# Shaping a minibinder against a bacterial ester cyclase

Our target is a bacterial ester cyclase, possibly a single domain of the full protein. The site is a patchwork of loops and helices, where hydrophobic side chains lie beside polar groups and accessible backbone.

Here is the target: MAAQDHVHIVREVFAAWNAHDAEGFLKRLDTKTVWESDVFPAPFAGHEGARQFFKLYVAAFPDLHLDIEQILAAGDSHVLVRWRSTGTHLGPLGAAPATGRKAINHGCTVAEVRQGRVTHAWVYFDNAHMLRQLGLLPAA

And here is our 87-residue starting binder: MKKILKDFQKYAKDKNIPPDLRELAKALVVFAEAVLNGDDTTEPQKLAEKLIKKRAAKGSDDEDDNDLYLKSIMFWAIIRENKKAAQ

Modelled complex:
């Protein structure tokens, strides 16, 4: 599969995030996909895990929007995305009740794509910065 | 964080919650209290992480259990960031 096809697949994953479409998101993922972030002590494995990761943020921010700032194919199997997110904390963020506050974050995702499906994603963003904006941490 | 801590204190004692999630809730309470009191967090944090990793490997088909697991991992993340901010 050509590198441009991998970029297209990852753009569709971001489109599913922006549509808040869990089934569209999962459609692009290998059944053994692994989604992970340093924010959490364990990865989100399989479609069940990926759905949990997706639900966590979409439920918290019903207006979540991700802007792709840069997207690049890397080698034969990886795609790099630099992104910016905006959202209003109007639903629960797991255990954290809605605060009504807005958050703007920047992040990076590295996606591994094999046979037209995302097999692994590494999601990097500043969780402390997000939580401070929501009032869930003291100001810096 | 204190509101979340109160909820988890209830979960830690709720016999209707499966034993593994009750144990995780209890570990998270100890971890959160250690952060709030300025106590050593090494052992409470290690236990909570171990229990999260164990639960992640096990999984569940029960939607309510998965919701509580999701609440638990977010609470862990919030506690850890509060620990970092206090240092």
């Amino acid at each position: 599969m050509a590198a441009q096809d991998h970029v297209h697949i990852v753009r569709e994953v971001f489109a599913a995030w922006n549509a808040h479409d869990a089934e569209g998101f999962l459609k692009r993922l290998d059944t053994k996909t692994v989604w992970e972030s340093d924010v959490f002590p364990a990865p989100f494995a399989g479609h069940e895990g990926a759905r949990q990761f997706f639900k966590l943020y979409v439920a918290a921010f019903p207006d979540l929007h991700l802007d792709i700032e840069q997207i690049l194919a890397a080698g034969d199997s990886h795609v790099l995305v630099r992104w910016r997110s905006t959202g209003t904390h109007l639903g629960p963020l797991g255990a954290a009740p809605a605060t009504g506050r807005k958050a703007i974050n920047h992040g990076c995702t590295v996606a591994e794509v094999r046979q037209g499906r995302v097999t692994h994603a590494w999601v990097y963003f500043d969780n402390a910065h997000m939580l401070r904006q929501l009032g869930l941490l003291p100001a810096a | 964080m204190k509101k979340i801590l109160k909820d988890f204190q209830k979960y830690a004692k709720d016999k209707n919650i499966p034993p593994d999630l009750r144990e995780l809730a209890k570990a998270l309470v100890v971890f959160a209290e250690a952060v709030l009191n300025g106590d050593d967090t090494t052992e409470p944090q290690k236990l909570a992480e171990k229990l999260i990793k164990k639960r992640a490997a096990k999984g569940s088909d029960d939607e309510d259990d998965n919701d509580l697991y999701l609440k638990s991992i977010m609470f862990w993340a919030i506690i850890r960031e509060n620990k970092k901010a206090a240092q």

None of these binders has been made or tested, and every structure and outcome is computed. Each mutant carries one or two swaps in the binder and is compared with the baseline, the best design up to that point.

## Around the target's Pro41 and Ala95 loops

We begin in binder helix 3 with p.Glu49Gln, and predicted affinity falls sharply. The glutamate only grazes the target's Pro41, yet with its neutral counterpart the binder cannot be placed reliably. So faint a contact does not explain the loss.

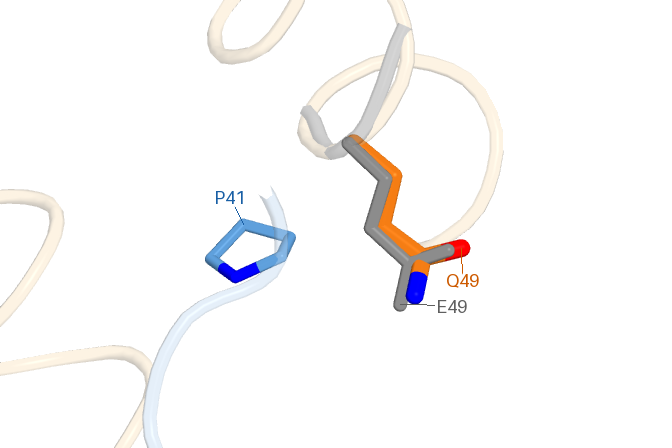
The p.Glu49Gln mutant is laid onto the baseline pose near target Pro41, with the old side chain gray, the new one orange and the target's residues blue. Each close-up shows one of several predicted models, with close polar atoms joined by dashes; only those that persist from model to model count as bonds in the text.

In helix 1, p.Ile4Val is predicted to bind more weakly. Isoleucine rests against the target's Ala95 and Ala96, while valine leaves the pose uncertain. Alanines offer little protruding surface, so the shorter side chain may struggle to reach them.

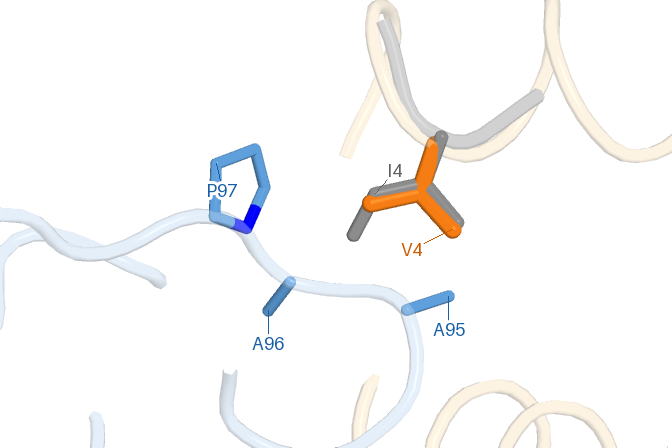
The p.Ile4Val swap beside target Ala95, Ala96 and Pro97.

Over in helix 4, p.Trp76Val is strongly disfavored by the calculation. Tryptophan lies against the target's Pro41, and without it no dependable pose emerges. Proline rings pair well with aromatic faces, which a small, branched valine probably cannot imitate.

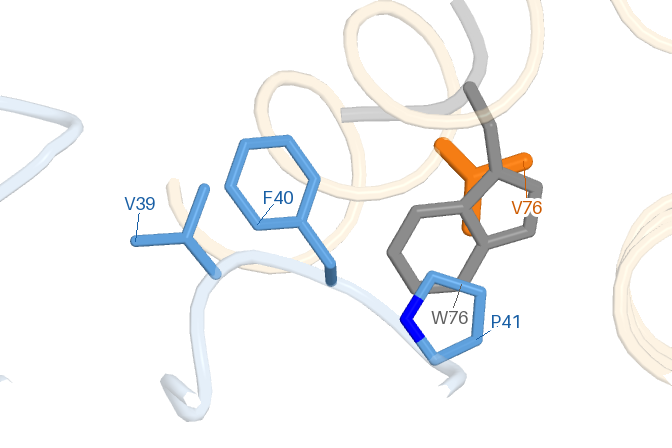
The p.Trp76Val mutant on the baseline pose, with target Val39, Phe40 and Pro41.

## The Gln52 side of the site and positions off the interface

With p.Lys53Ile/p.Leu70Ala, predicted affinity is much lower. The lysine, in helix 3, skims the target's Pro41 and Ala42, and the leucine, in helix 4, leans on its Gln52. The mutant has no convincing placement. Losing leucine's bulk is a plausible cause, but we cannot separate the swaps.

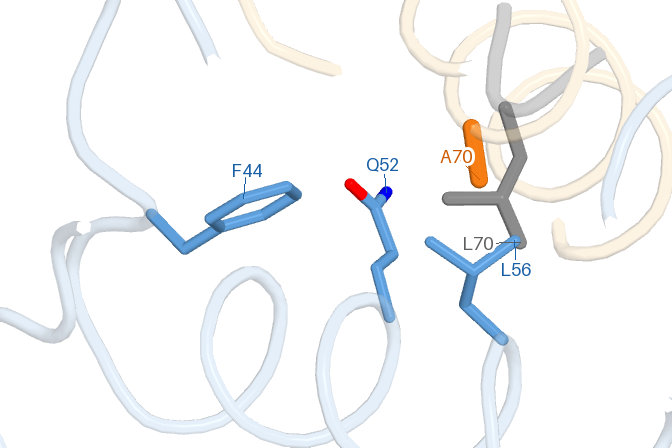
The p.Leu70Ala swap near target Phe44, Gln52 and Leu56.

Next comes p.Leu47Glu in helix 3, and predicted affinity rises. Neither side chain keeps contact with the target, although the binder's Asn66 gains a hydrogen bond to target Gln52. The effect is presumably indirect, and we carry Glu47 into the baseline.

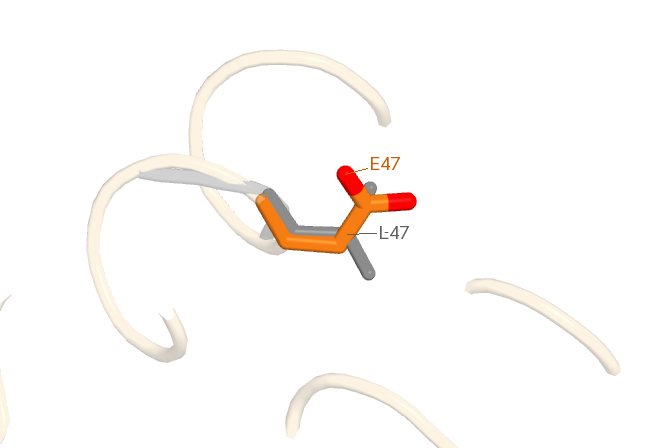
The p.Leu47Glu swap, with no target residue near enough to draw.

The modelled interaction gets weaker with p.Lys71Phe in helix 4. Both side chains lie along the target's Gly94 and Ala95. Elsewhere, binder Glu63 and Asp67 gain salt bridges to target Lys55, while binder Asn66 loses its bond to target Gln52. New salt bridges, then, do not guarantee a better prediction.

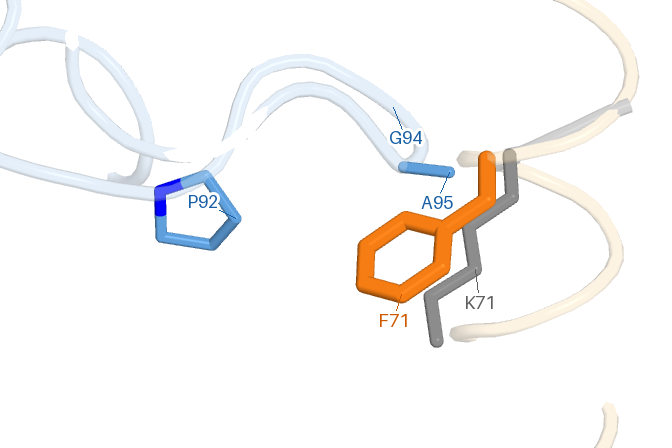
The p.Lys71Phe swap alongside target Pro92, Gly94 and Ala95.

Further along helix 4, p.Lys83Ala is favored by the calculation. This position has no lasting target contact before or after. However, binder Glu49 now meets target Pro41, binder Ala77 meets target Phe40, and binder Glu81 reaches target Asn127, though binder Asn66 releases target Gln52. Alanine's preference for helices may help seat this segment. Ala83 joins the baseline.

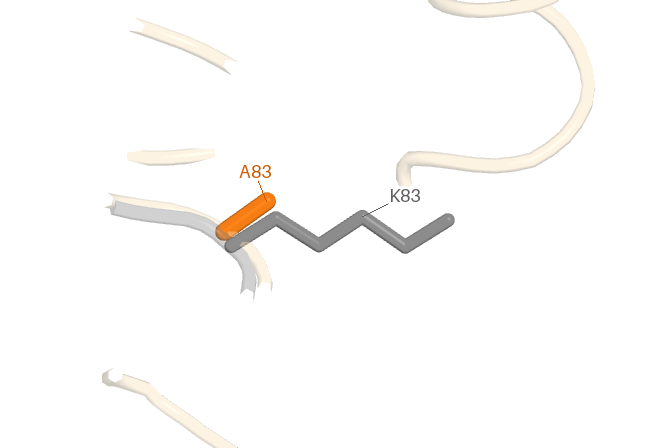
The p.Lys83Ala swap, too far from the target for any of its residues to be drawn.

## The hydrophobic contacts along the loops

Now take p.Ile73Tyr/p.Trp76Met, both in helix 4: predicted affinity falls a long way. Tyrosine retains isoleucine's contacts with the target's Phe40 and Phe44, adds its Pro41 and Ala42, and hydrogen-bonds to that alanine's backbone. Methionine, like tryptophan, touches target Pro41. But binder Met74 and Ala77 lose target Phe40, and binder Glu49 loses target Pro41. The pair seems to disturb the surrounding fit, though neither swap can be blamed alone.

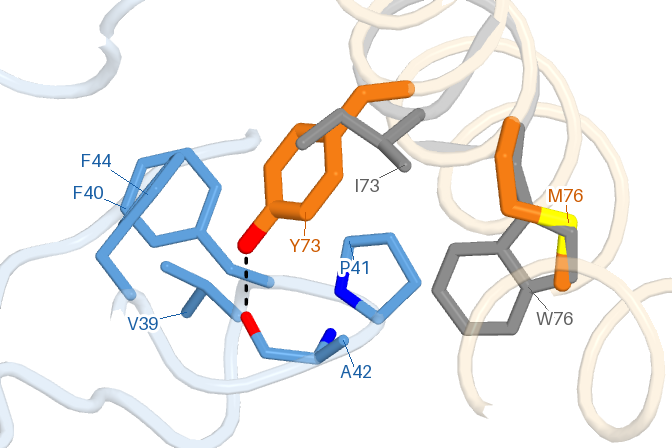
The p.Ile73Tyr/p.Trp76Met swaps among target Val39, Phe40, Pro41, Ala42 and Phe44.

Back in helix 1, p.Phe8Leu is predicted to bind far more weakly. Phenylalanine reaches the target's Ala95, whereas leucine finds no steady partner. Binder Ile4 also loses target Ala95 and Ala96, even as binder Phe75 picks up Ala95. The ring at position 8 may hold helix 1 against this loop.

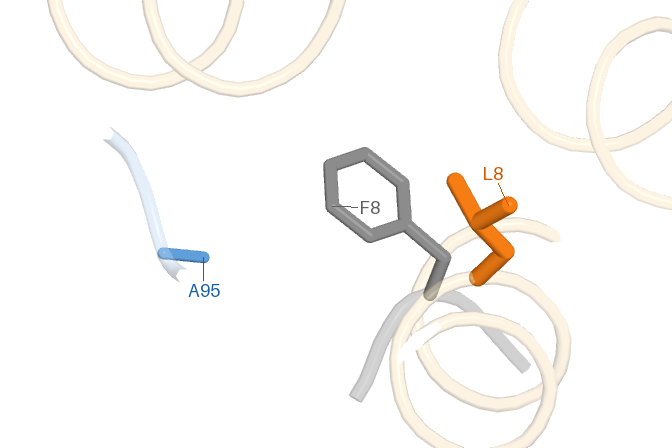
The p.Phe8Leu swap next to target Ala95.

The calculation heavily disfavors p.Ile4Leu/p.Glu81His. In the baseline, the isoleucine covers target Ala95 and Ala96, while the helix 4 glutamate lies against target Asn127, Ala128, Leu131 and Leu137. With both patches altered, the pose is unresolved, and either swap could be responsible.

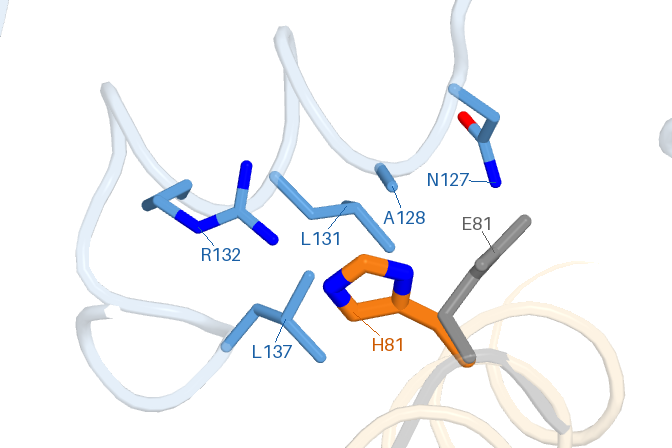
The p.Glu81His swap on the baseline pose, with target Asn127, Ala128, Leu131, Arg132 and Leu137.

For p.Ile52Trp, in helix 3, predicted affinity is lower. Either side chain touches the target's Pro41, so the added bulk brings no new partner. The contacts leave the decline unexplained.

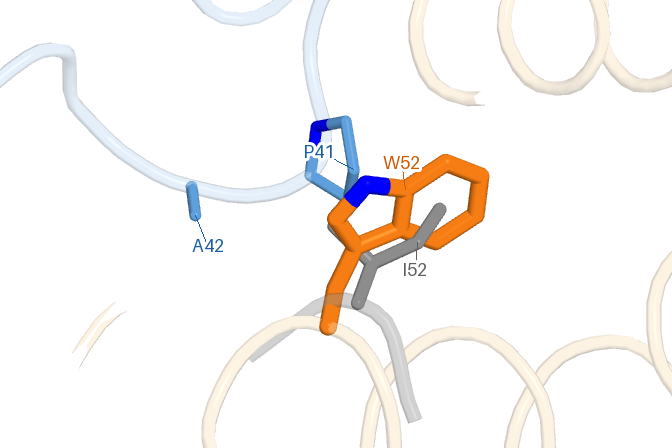
The p.Ile52Trp swap beside target Pro41 and Ala42.

With p.Ile4Phe/p.Ile73Val, the modelled interaction gets much weaker. Binder Ile4 normally meets target Ala95 and Ala96, and binder Ile73 meets target Phe40 and Phe44, but the mutant has no trustworthy pose. Crowding at the first position or a gap at the second could be the reason.

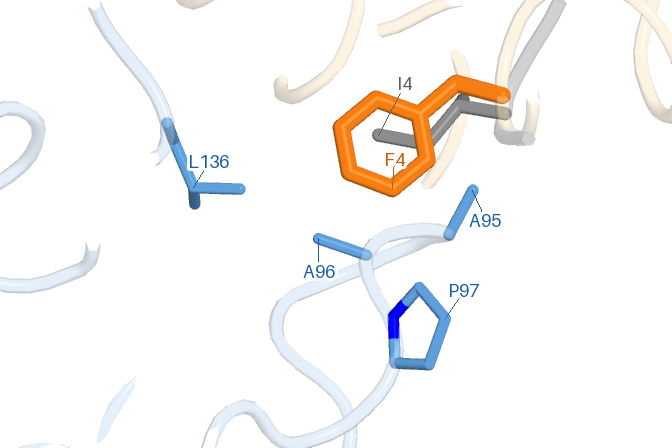
The p.Ile4Phe swap near target Ala95, Ala96, Pro97 and Leu136.

## Along binder helix 4

Predicted affinity falls with p.Glu81Tyr. The binder adopts a different pose: where glutamate lies against target Asn127, Ala128, Leu131 and Leu137, tyrosine instead meets target His78 and Val110. The ring may fit poorly in the original patch.

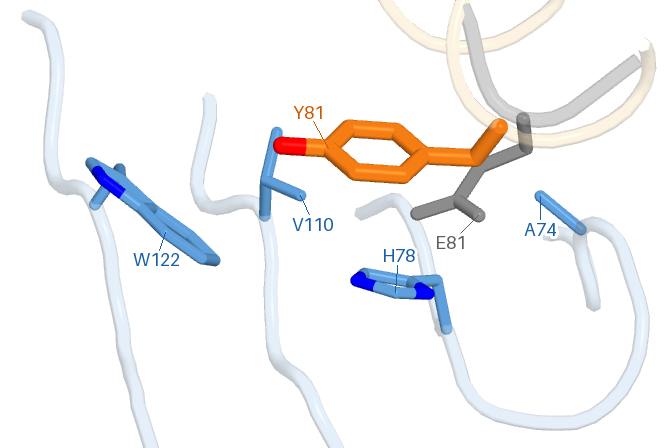
The p.Glu81Tyr swap with the baseline laid onto the new pose, showing target Ala74, His78, Val110 and Trp122.

At the same position, p.Glu81Ala gives far lower predicted affinity. The pose shifts, and alanine leaves glutamate's patch for the target's Ala74 and His78. Since both a larger and a smaller residue move the binder, glutamate's reach, flexibility or charge probably helps position it.

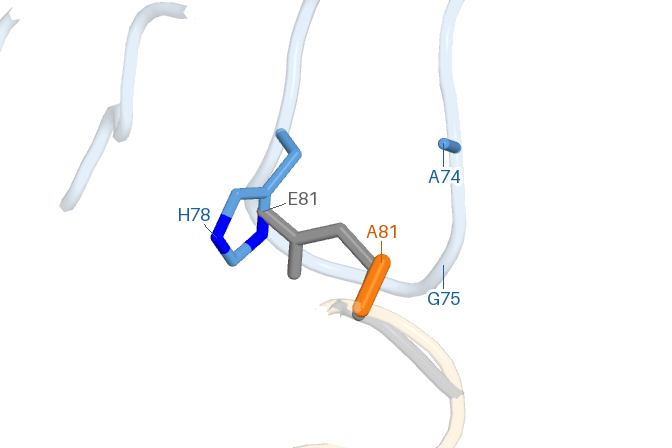
The p.Glu81Ala swap with the baseline laid onto the new pose, showing target Ala74, Gly75 and His78.

Earlier in the helix, p.Leu70Tyr is strongly disfavored by the calculation. Leucine nestles against the target's Gln52 and Leu56, while the tyrosine mutant cannot be positioned with confidence. A long, rigid ring may not suit the space that leucine fills.

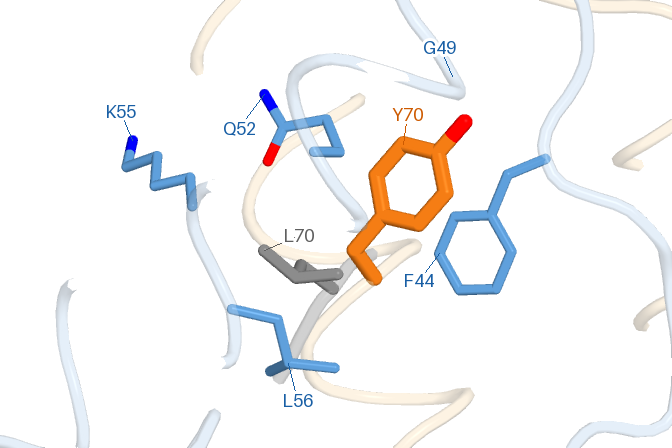
The p.Leu70Tyr swap among target Phe44, Gly49, Gln52, Lys55 and Leu56.

Near the binder's C terminus, p.Asn82Met/p.Lys84Arg is predicted to bind far more tightly. Asparagine touches the target's Leu137 and hydrogen-bonds to the backbone of its Leu136. Methionine keeps only the Leu137 contact, and binder Glu81 loses target Asn127. Neither lysine nor arginine at 84 steadily engages the target. A hydrophobic methionine may suit the leucine better, but arginine could contribute indirectly, so the credit belongs to the pair. Both enter the baseline.

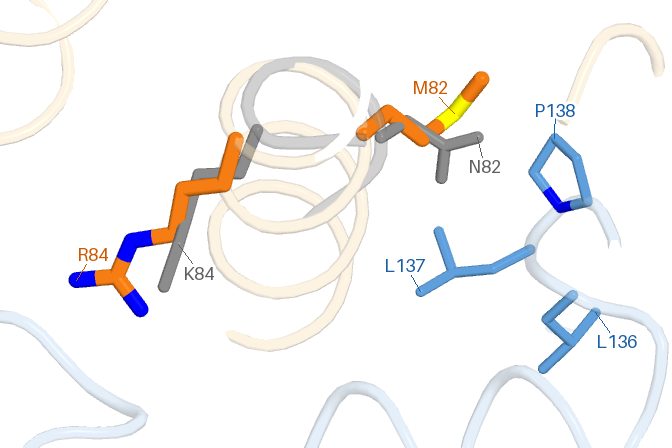
The p.Asn82Met/p.Lys84Arg swaps near target Leu136, Leu137 and Pro138.

## The polar rim at the target's Glu48 and Gln52

Near the start of helix 4, p.Asn66Tyr makes the modelled interaction much weaker. In this baseline, asparagine hydrogen-bonds to the target's Glu48. Tyrosine rests on target Gln52 instead, apparently a poor exchange for an amide paired with a carboxylate.

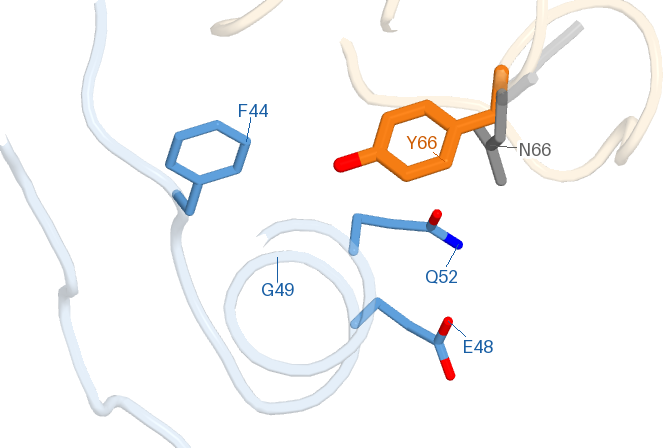
The p.Asn66Tyr swap with target Phe44, Glu48, Gly49 and Gln52.

With p.Asn66Phe, predicted affinity is lower too, though less severely. Phenylalanine likewise trades the bond to target Glu48 for contact with target Gln52, which suggests that the small polar side chain matters. The contacts do not say why tyrosine fares worse.

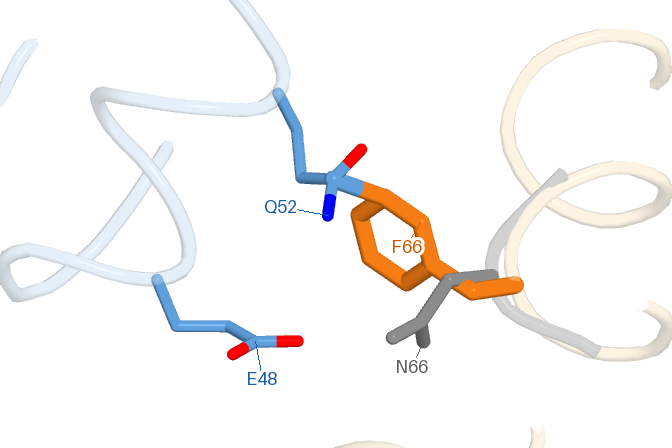
The p.Asn66Phe swap beside target Glu48 and Gln52.

One helical turn along, p.Tyr69Glu leaves predicted affinity essentially unchanged. Tyrosine only brushes the target's Ala42 and Gln52, and glutamate makes no persistent contact, while binder Asn66 gains a backbone hydrogen bond with target Gln52. The ring seems dispensable, but the baseline stays as it is.

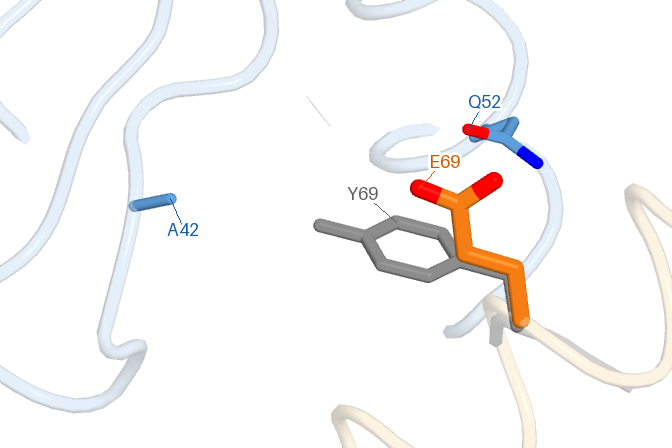
The p.Tyr69Glu swap near target Ala42 and Gln52.

## The whole interface

The best design carries p.Leu47Glu/p.Asn82Met/p.Lys83Ala/p.Lys84Arg. Its predicted affinity is far higher than the starting binder's, and its interface is modelled with confidence.

Here is its sequence: MKKILKDFQKYAKDKNIPPDLRELAKALVVFAEAVLNGDDTTEPQKEAEKLIKKRAAKGSDDEDDNDLYLKSIMFWAIIREMARAAQ

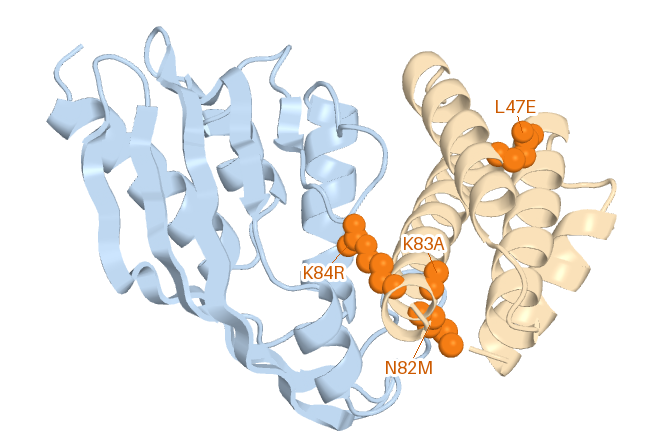
The final complex, with the target pale blue, the binder pale orange and the side chains that differ from the start as orange spheres.

So what does this target want? The predictions favor a largely hydrophobic face on binder helix 4. Its Ile73, Met74, Trp76 and Ala77 gather around target Phe40, and the aromatic Trp76 also covers target Pro41, helped by binder Glu49 and Ile52. On helix 1, they favor isoleucine at 4 and phenylalanine at 8 against the target's Ala95 loop.

Toward one end of helix 4, the preferred residues are a hydrogen-bonding asparagine at 66 and a medium-sized leucine at 70. Toward the other, binder Arg80 bonds to the backbone of target Asp38 and Val39, while binder Ile78, Glu81 and Met82 cover the patch around target Leu131 and Leu137. Positions off the interface matter as well: Glu47 and Ala83 are favored, as is Arg84 together with Met82.

The calculations argue against shrinking binder positions 4, 8 or 76, putting aromatic rings at 52, 66, 70 or 71, and giving up the glutamates at 49 and 81. Above all, they favor preserving the fit of the whole face, because a new contact often comes at the cost of another.